Side-chain edits in a minibinder against profilin

The target was profilin from Cyclophyllidea.

Target sequence: MSWNEIVESILKYNGASCACLAGIDGNIWASSPDFKPTQAEILKMIKVASGTEAESFTVNGKKVITVKCGDNELSATGNDYAVDVRVLKTMVIITGNSKPKDIPGVNRLLATAGNAMAEHLSHSGY

Starting binder sequence: MKFLKMLKKAEKEPVPEDGVEEFMDELVDFLKENVDNLSMDLIEGLVMAYFDLEDAKEIKDEKERKRKYRETEKRIAAAFPEIIRQLEAAQ

Predicted complex (target, then binder):
């Protein structure tokens, strides 16, 4: 299964409308159209997920506020994006929604998708 | 504590327009302090309301801006009973 196919699998979850898979070095392996966080943004998300950094940051150039972080997990939301971030040994899984106000409870839906994909990819050795 | 006092007051009367930024800052501080004690759904709703206040600041028409502030303040204030219930359950 290619990284693009894994992105498409993520997008089938309720509440998931965008996704990005990257190495822990912040380089994108695959992403949905129009959702390409910068390397700096990805590295920041990794730091926030570890619980060592700040409560606000940008995703794809748009401000978000942290809802929950720590233990290599991050949930954040804003006007333009809600995201769930899972940091594995070698990669990071970013699952998002680009119209978060349209879906009440979207961060919970994204956490379900992120949890499932993190478990799957972690068992695959990533 | 400070945010909850501000919220209780905001239920009864509008936050003065020159106090809206402080209200927003206190909301963010409250969320940070209580992220582990509140449900993700409640936090999400409060964060959305925060961004609605940010958007309202950019409205040029004074009447419409004040209406949006008040509408959003009431939405946040309506969450007060649930905020209290969750905080008490987390003790």
């Amino acid at each position: 299964m290619s990284w693009n196919e894994i992105v498409e699998s993520i997008l089938k979850y309720n509440g998931a409308s965008c996704a990005c898979l990257a190495g822990i070095d912040g380089n994108i392996w695959a992403s949905s159209p129009d959702f390409k966080p910068t390397q700096a943004e990805i590295l920041k998300m990794i730091k926030v997920a570890s619980g060592t950094e700040a409560e606000s940051f940008t995703v794809n150039g748009k401000k978000v506020i942290t809802v929950k972080c720590g233990d290599n997990e991050l949930s954040a939301t804003g006007n333009d994006y809600a995201v769930d971030v899972r940091v594995l040994k070698t990669m990071v899984i970013i699952t998002g929604n680009s119209k978060p106000k349209d879906i009440p409870g979207v961060n919970r839906l994204l956490a379900t998708a992120g949890n499932a994909m993190a478990e799957h990819l972690s068992h695959s050795g990533y | 504590m400070k945010f909850l006092k501000m919220l209780k007051k905001a239920e009864k009367e509008p936050v003065p327009e020159d106090g809206v930024e402080e209200f927003m800052d206190e909301l963010v501080d409250f969320l940070k302090e209580n992220v582990d004690n509140l449900s993700m759904d409640l936090i999400e709703g409060l964060v959305m309301a925060y961004f609605d206040l940010e958007d309202a600041k950019e409205i040029k028409d004074e009447k419409e801006r004040k209406r949006k502030y008040r509408e959003t303040e009431k939405r946040i204030a309506a969450a007060f009973p649930e905020i209290i219930r969750q905080l008490e359950a987390a003790q």

All structures and binding effects described here were predicted by computation, and none was measured.

The first round made the edit Tyr50→Leu in binder helix 3, where the tyrosine lay against target Ile65. With leucine, the binder was predicted to bind less avidly. No reliable complex emerged, but the aromatic ring may have offered packing that leucine could not. The starting design remained the running best.

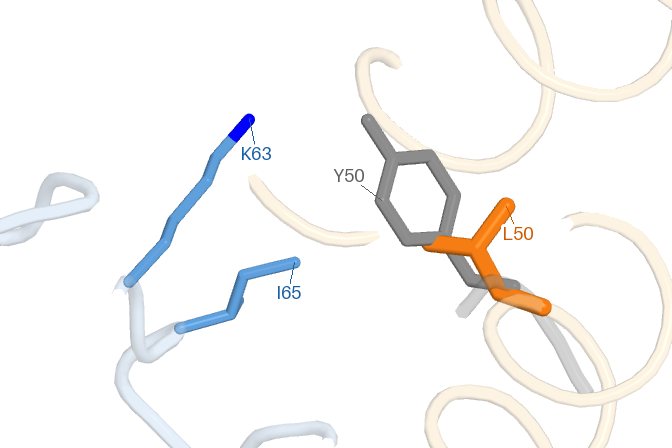
Tyr50→Leu is shown with the old side chain gray, the new one orange, and target Lys63 and Ile65 blue. These views use one predicted model apiece and draw its polar contacts as dashes; some don't hold up in repeat predictions, and the text doesn't count them.

Round two tried Glu54→Trp, replacing a helix 3 glutamate that formed a salt bridge with target Lys63. The substitution sharply reduced predicted affinity and was dropped. The binder could not be placed with confidence, perhaps because the bulky indole fitted poorly there.

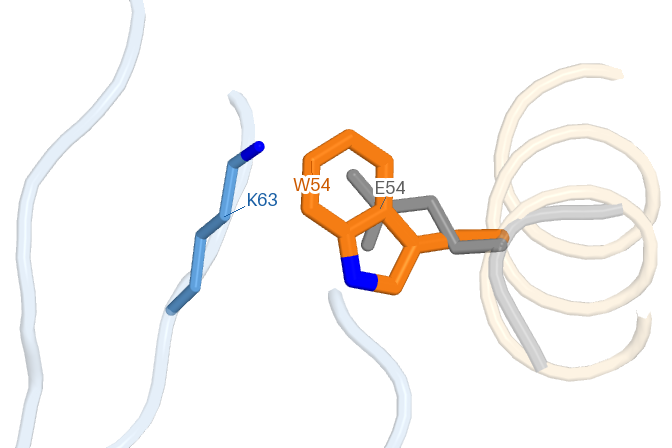
Glu54→Trp is overlaid on the earlier design's pose, with target Lys63.

Round three tested Glu44→Tyr in helix 3. The glutamate touched target Gly105 and hydrogen-bonded to the backbone there and at Val106. Once tyrosine was in place, the binder was expected to bind more loosely, so glutamate stayed. The variant's pose was uncertain, but a carboxylate plausibly suited that backbone better than a phenol did.

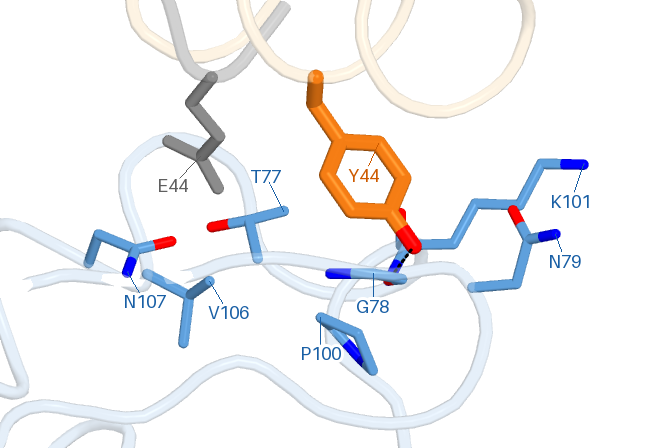
Glu44→Tyr is shown with target residues including Thr77, Val106 and Asn107.

Round four made Val47→Ala, at a helix 3 position resting against target Ile65 and Thr77. If tested, the prediction said, it should come out far ahead of the running best, and it was carried forward. Alanine touched only target Ile65, while binder Met40 gained contact with target Lys68, and binder Glu44 with target Asn107. A smaller side chain probably let the helix settle better against the target's strands.

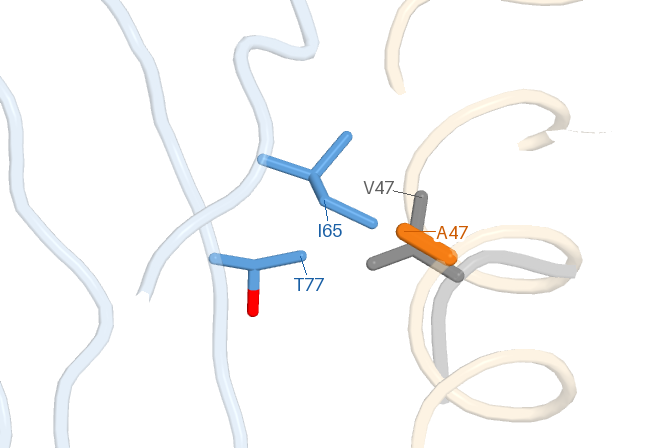
Val47→Ala is shown with target Ile65 and Thr77.

Round five introduced Val28→Glu in helix 2, where valine only grazed target Ser56 and Ile65. Against the running best, the edit was predicted to win on binding by a wide margin, and it was kept. Glutamate hydrogen-bonded to target Ser56 and formed a salt bridge with target Lys63, which lost its pairing with binder Glu54. The gain likely came from giving these polar neighbours a well-placed partner.

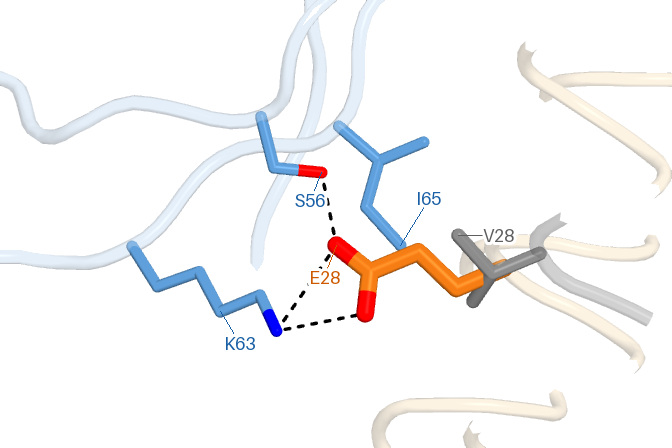
Val28→Glu is shown with target Ser56, Lys63 and Ile65.

Round six combined Glu28→Ala, removing that partner of target Ser56 and Lys63, with Ala47→Ile, over target Ile65. With both, the modelled binder bound less avidly, and neither was kept. Ala28 made no lasting contact, although binder Glu54 recovered its salt bridge. Ile47 reached target Ile65, Val67 and Thr77, but binder Val35 left target Cys69, and binder Tyr50 lost a hydrogen bond to target Lys63. The missing carboxylate, crowding by isoleucine, or both could have been responsible.

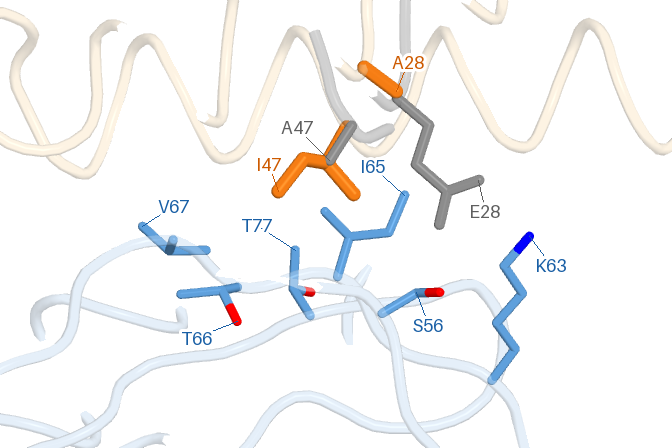
Ala47→Ile and Glu28→Ala are shown with target residues including Ser56, Lys63, Ile65 and Val67.

Round seven tried Asp55→Pro in helix 3, where aspartate hydrogen-bonded to target Asn79 and paired with target Lys101. The substitution reduced computed affinity and was set aside. Proline held no steady contact, though binder Phe51 gained packing against target Val64 and a backbone hydrogen bond to target Lys101. These apparently could not offset the lost polar contacts or proline's tendency to disturb a helix.

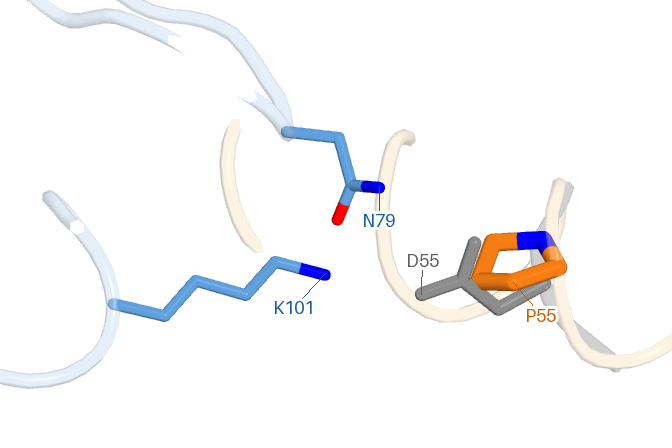
Asp55→Pro is shown with target Asn79 and Lys101.

Round eight made Phe51→Trp, at a helix 3 ring lying among target Lys63, Ile65, Gly78 and Asn79. Once it carried tryptophan, the binder was predicted to bind much more loosely, so phenylalanine stayed. The indole kept those neighbours and added a hydrogen bond to the backbone of target Thr77, while binder Lys32 lost touch with target Ala54. The contacts hardly explained so large a loss, though the bigger ring may have strained the fit.

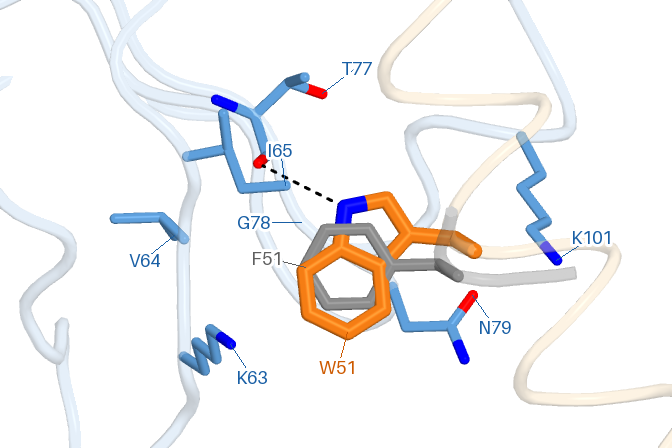
Phe51→Trp is shown with target residues including Lys63, Ile65, Thr77 and Asn79.

Round nine paired Glu44→Tyr with Asp52→Gln, both in helix 3. The glutamate had engaged target Gly105 through Asn107, and the aspartate had formed a salt bridge with target Lys101. In a test, this pair would be expected to fall far behind the running best, and it was discarded. Tyr44 lay against target Thr77 instead, Gln52 found no stable partner, and packing was lost at target Lys68, Pro100 and Arg108. Both acids may have helped hold the helix in position.

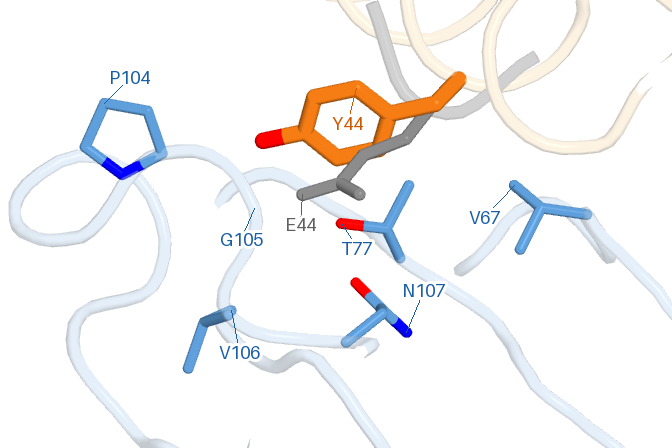
Glu44→Tyr is shown with target residues including Thr77, Gly105 and Asn107.

Round ten joined Met40→Leu with Asp52→Val. The methionine, in helix 3, touched target Val67, Lys68, Asn107 and Arg108, and the aspartate paired with target Lys101. Against the running best, the variant lost heavily on predicted binding and was dropped. Leu40 no longer reached target Lys68, Val52 merely brushed target Lys101, and binder Val35 left target Cys69. The broken salt bridge was a plausible cause, though the edits were not separated.

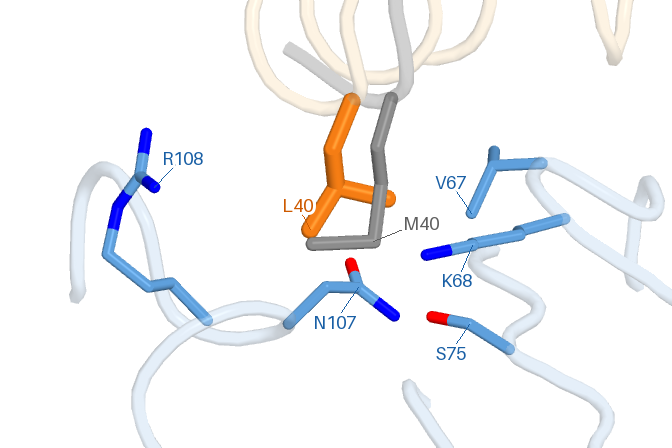
Met40→Leu is shown with target residues including Val67, Lys68, Asn107 and Arg108.

Round eleven tried Glu44→Gly, removing the side chain that engaged target Gly105 through Asn107. With glycine, the binder was expected to bind less avidly, and the running best stood. Gly44 made only glancing contact with target Val67 and Thr77. Since both a tiny residue and a large one had fared worse here, glutamate's hydrogen bonds seemed to matter more than its size.

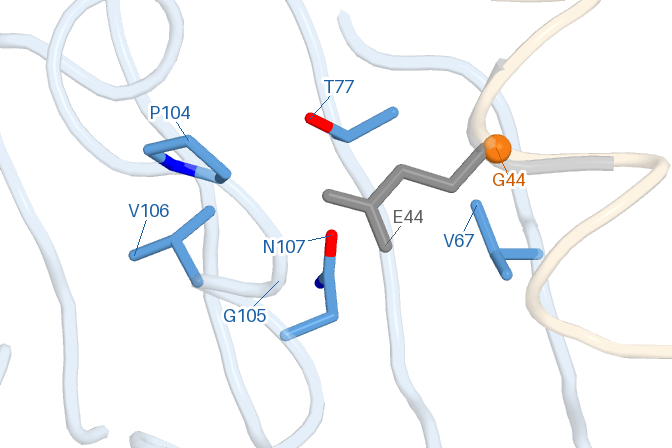
Glu44→Gly is shown with target residues including Val67, Thr77 and Gly105.

Round twelve combined Glu44→Arg, at that same backbone contact, with Phe51→Trp, at the ring beside target Ile65 and Gly78. The substitutions greatly reduced predicted affinity and were rejected. No dependable pose was obtained. Arginine could not accept hydrogen bonds as glutamate did, but tryptophan alone had already been costly, so arginine's share was unclear.

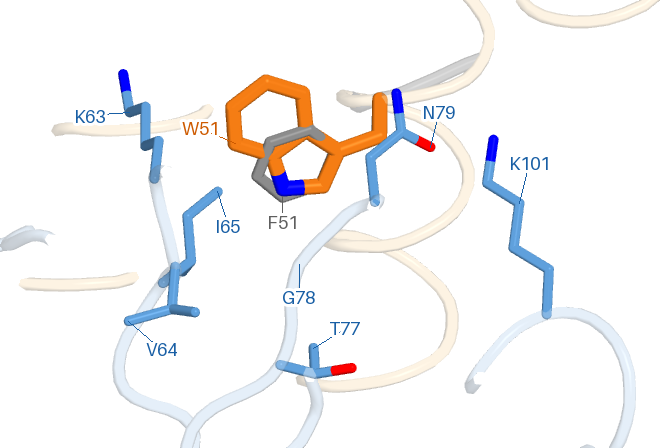
Phe51→Trp is overlaid on the earlier design's pose, with target residues including Lys63, Ile65 and Asn79.

Round thirteen made Met40→Ile and Glu54→His. The methionine spanned target Val67, Lys68, Asn107 and Arg108, whereas the glutamate by now had no steady partner. Once both edits were in, the modelled binder bound about as before, and the running best was unchanged. Ile40 touched only target Val67, His54 stayed unengaged, and binder Val35 left target Cys69. Methionine's wider reach was apparently dispensable, unless histidine somehow compensated.

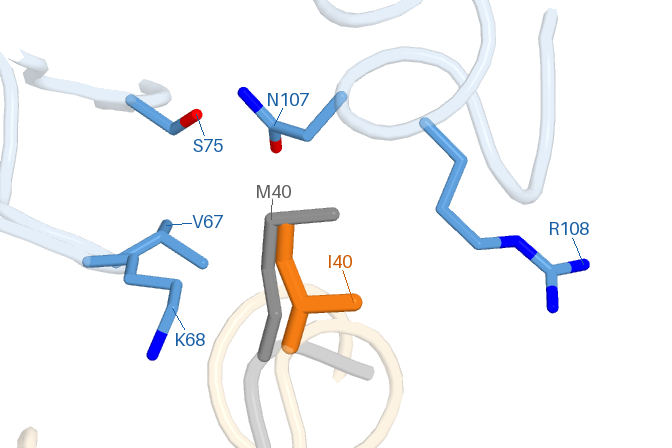
Met40→Ile is shown with target residues including Val67, Lys68 and Arg108.

Round fourteen tried Ile43→Trp in helix 3, where isoleucine sat against target Val67. If tested, it would be expected to finish far behind the running best, and it was not kept. The binding pose became uncertain, possibly because an indole was too broad for the space between binder helix and target strand.

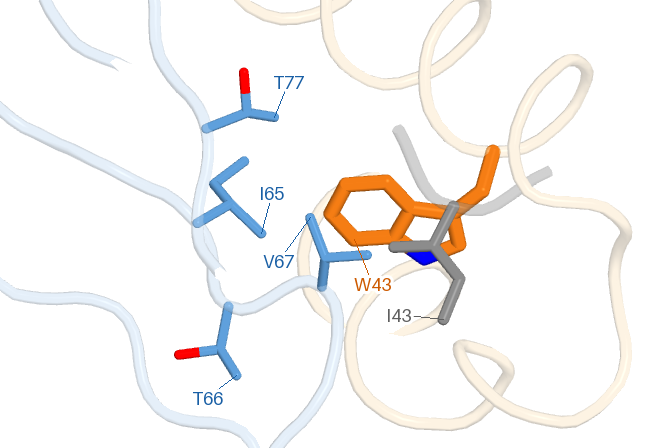
Ile43→Trp is shown with target Ile65, Thr66, Val67 and Thr77.

Round fifteen coupled Glu28→Val with Met48→Leu. The glutamate engaged target Ser56 and Lys63, and the helix 3 methionine lay against target Pro100 and Lys101. Against the running best, the pair was predicted to lose badly on binding and was dropped. Val28 only skimmed target Ile65, and Leu48 scarcely reached target Thr77, Gly78 and Lys101. Binder Glu54 paired with target Lys63 again, seemingly too little to make up for the weakened contacts.

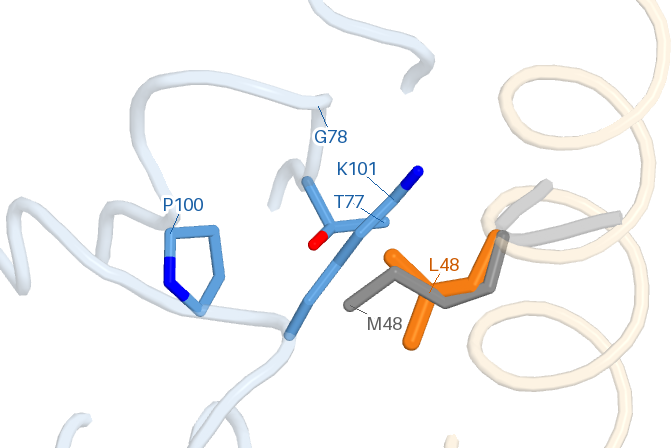
Met48→Leu is shown with target Thr77, Gly78, Pro100 and Lys101.

Round sixteen made Asp36→Lys in helix 2, where aspartate grazed target Cys69, and Ile43→Met, against target Val67. The substitutions enhanced predicted affinity, and both entered the running best. Lys36 hydrogen-bonded to the backbone of target Gly51, and Met43 stayed on target Val67. Binder Val35 gained target Thr66 and Val67, while binder Met40 left target Val67 and binder Met48 left target Lys101. Lysine's reach or methionine's flexibility may have helped, but neither was tested alone.

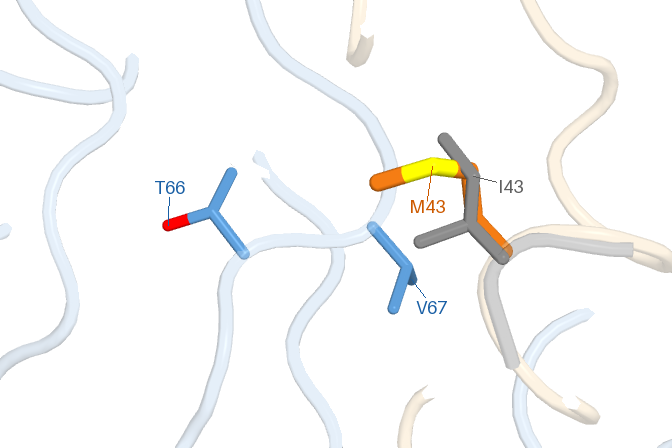
Ile43→Met is shown with target Thr66 and Val67.

Round seventeen combined Glu28→Pro, replacing the partner of target Ser56 and Lys63, with Asp52→Ser, replacing a partner of target Lys101. Once so edited, the binder was predicted to bind more loosely, and neither edit was kept. Neither new residue held a steady contact, and target Lys63 regained binder Glu54 but lost its hydrogen bond with binder Tyr50. Lost charge pairing probably contributed, and proline may also have unsettled helix 2.

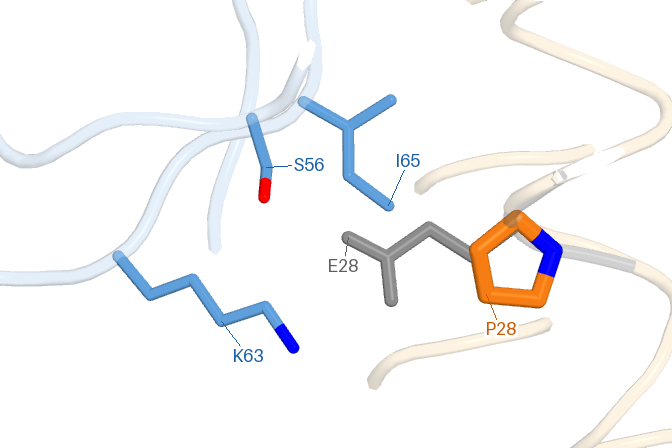
Glu28→Pro is shown with target Ser56, Lys63 and Ile65.

The best design overall carried Val28→Glu, Asp36→Lys, Ile43→Met and Val47→Ala. Its interface was modelled with confidence, and its predicted binding was far better than that of the start.

Best binder sequence: MKFLKMLKKAEKEPVPEDGVEEFMDELEDFLKENVKNLSMDLMEGLAMAYFDLEDAKEIKDEKERKRKYRETEKRIAAAFPEIIRQLEAAQ

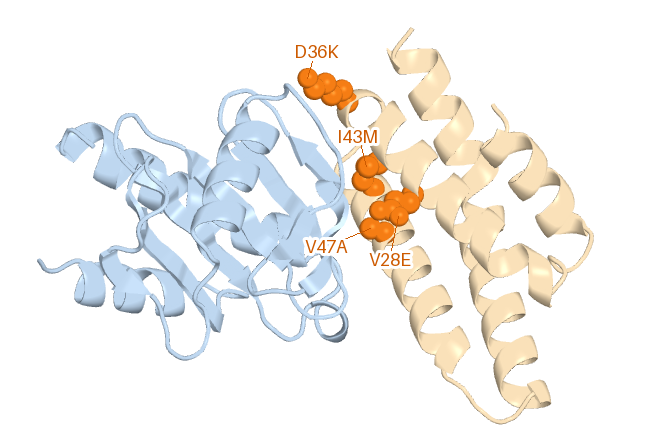
The whole final complex is shown with the target pale blue, the binder pale orange, and side chains that differ from the start as orange spheres.

Against this profilin, the predictions favored a closely fitted helix 3. That meant a small alanine at binder position 47 over target Ile65, with binder Tyr50 and Phe51 alongside, and a flexible methionine at 43 on target Val67, accompanied by a lysine at 36 reaching target Gly51. Binder Val35, Met40 and Met48 supplied further hydrophobic packing, with some apparent latitude at 40.

Around that core they favored acidic binder residues: Glu28 for target Ser56 and Lys63, Glu44 for the target backbone around Gly105, and Asp52 and Asp55 for target Lys101. Binder Asp41 paired with target Arg108 but was never varied. The predictions disfavored variants that removed the acids at 28, 44, 52 or 55, introduced proline at 28 or 55, placed leucine at 50 or a branched side chain at 47, or put tryptophan at 43, 51 or 54.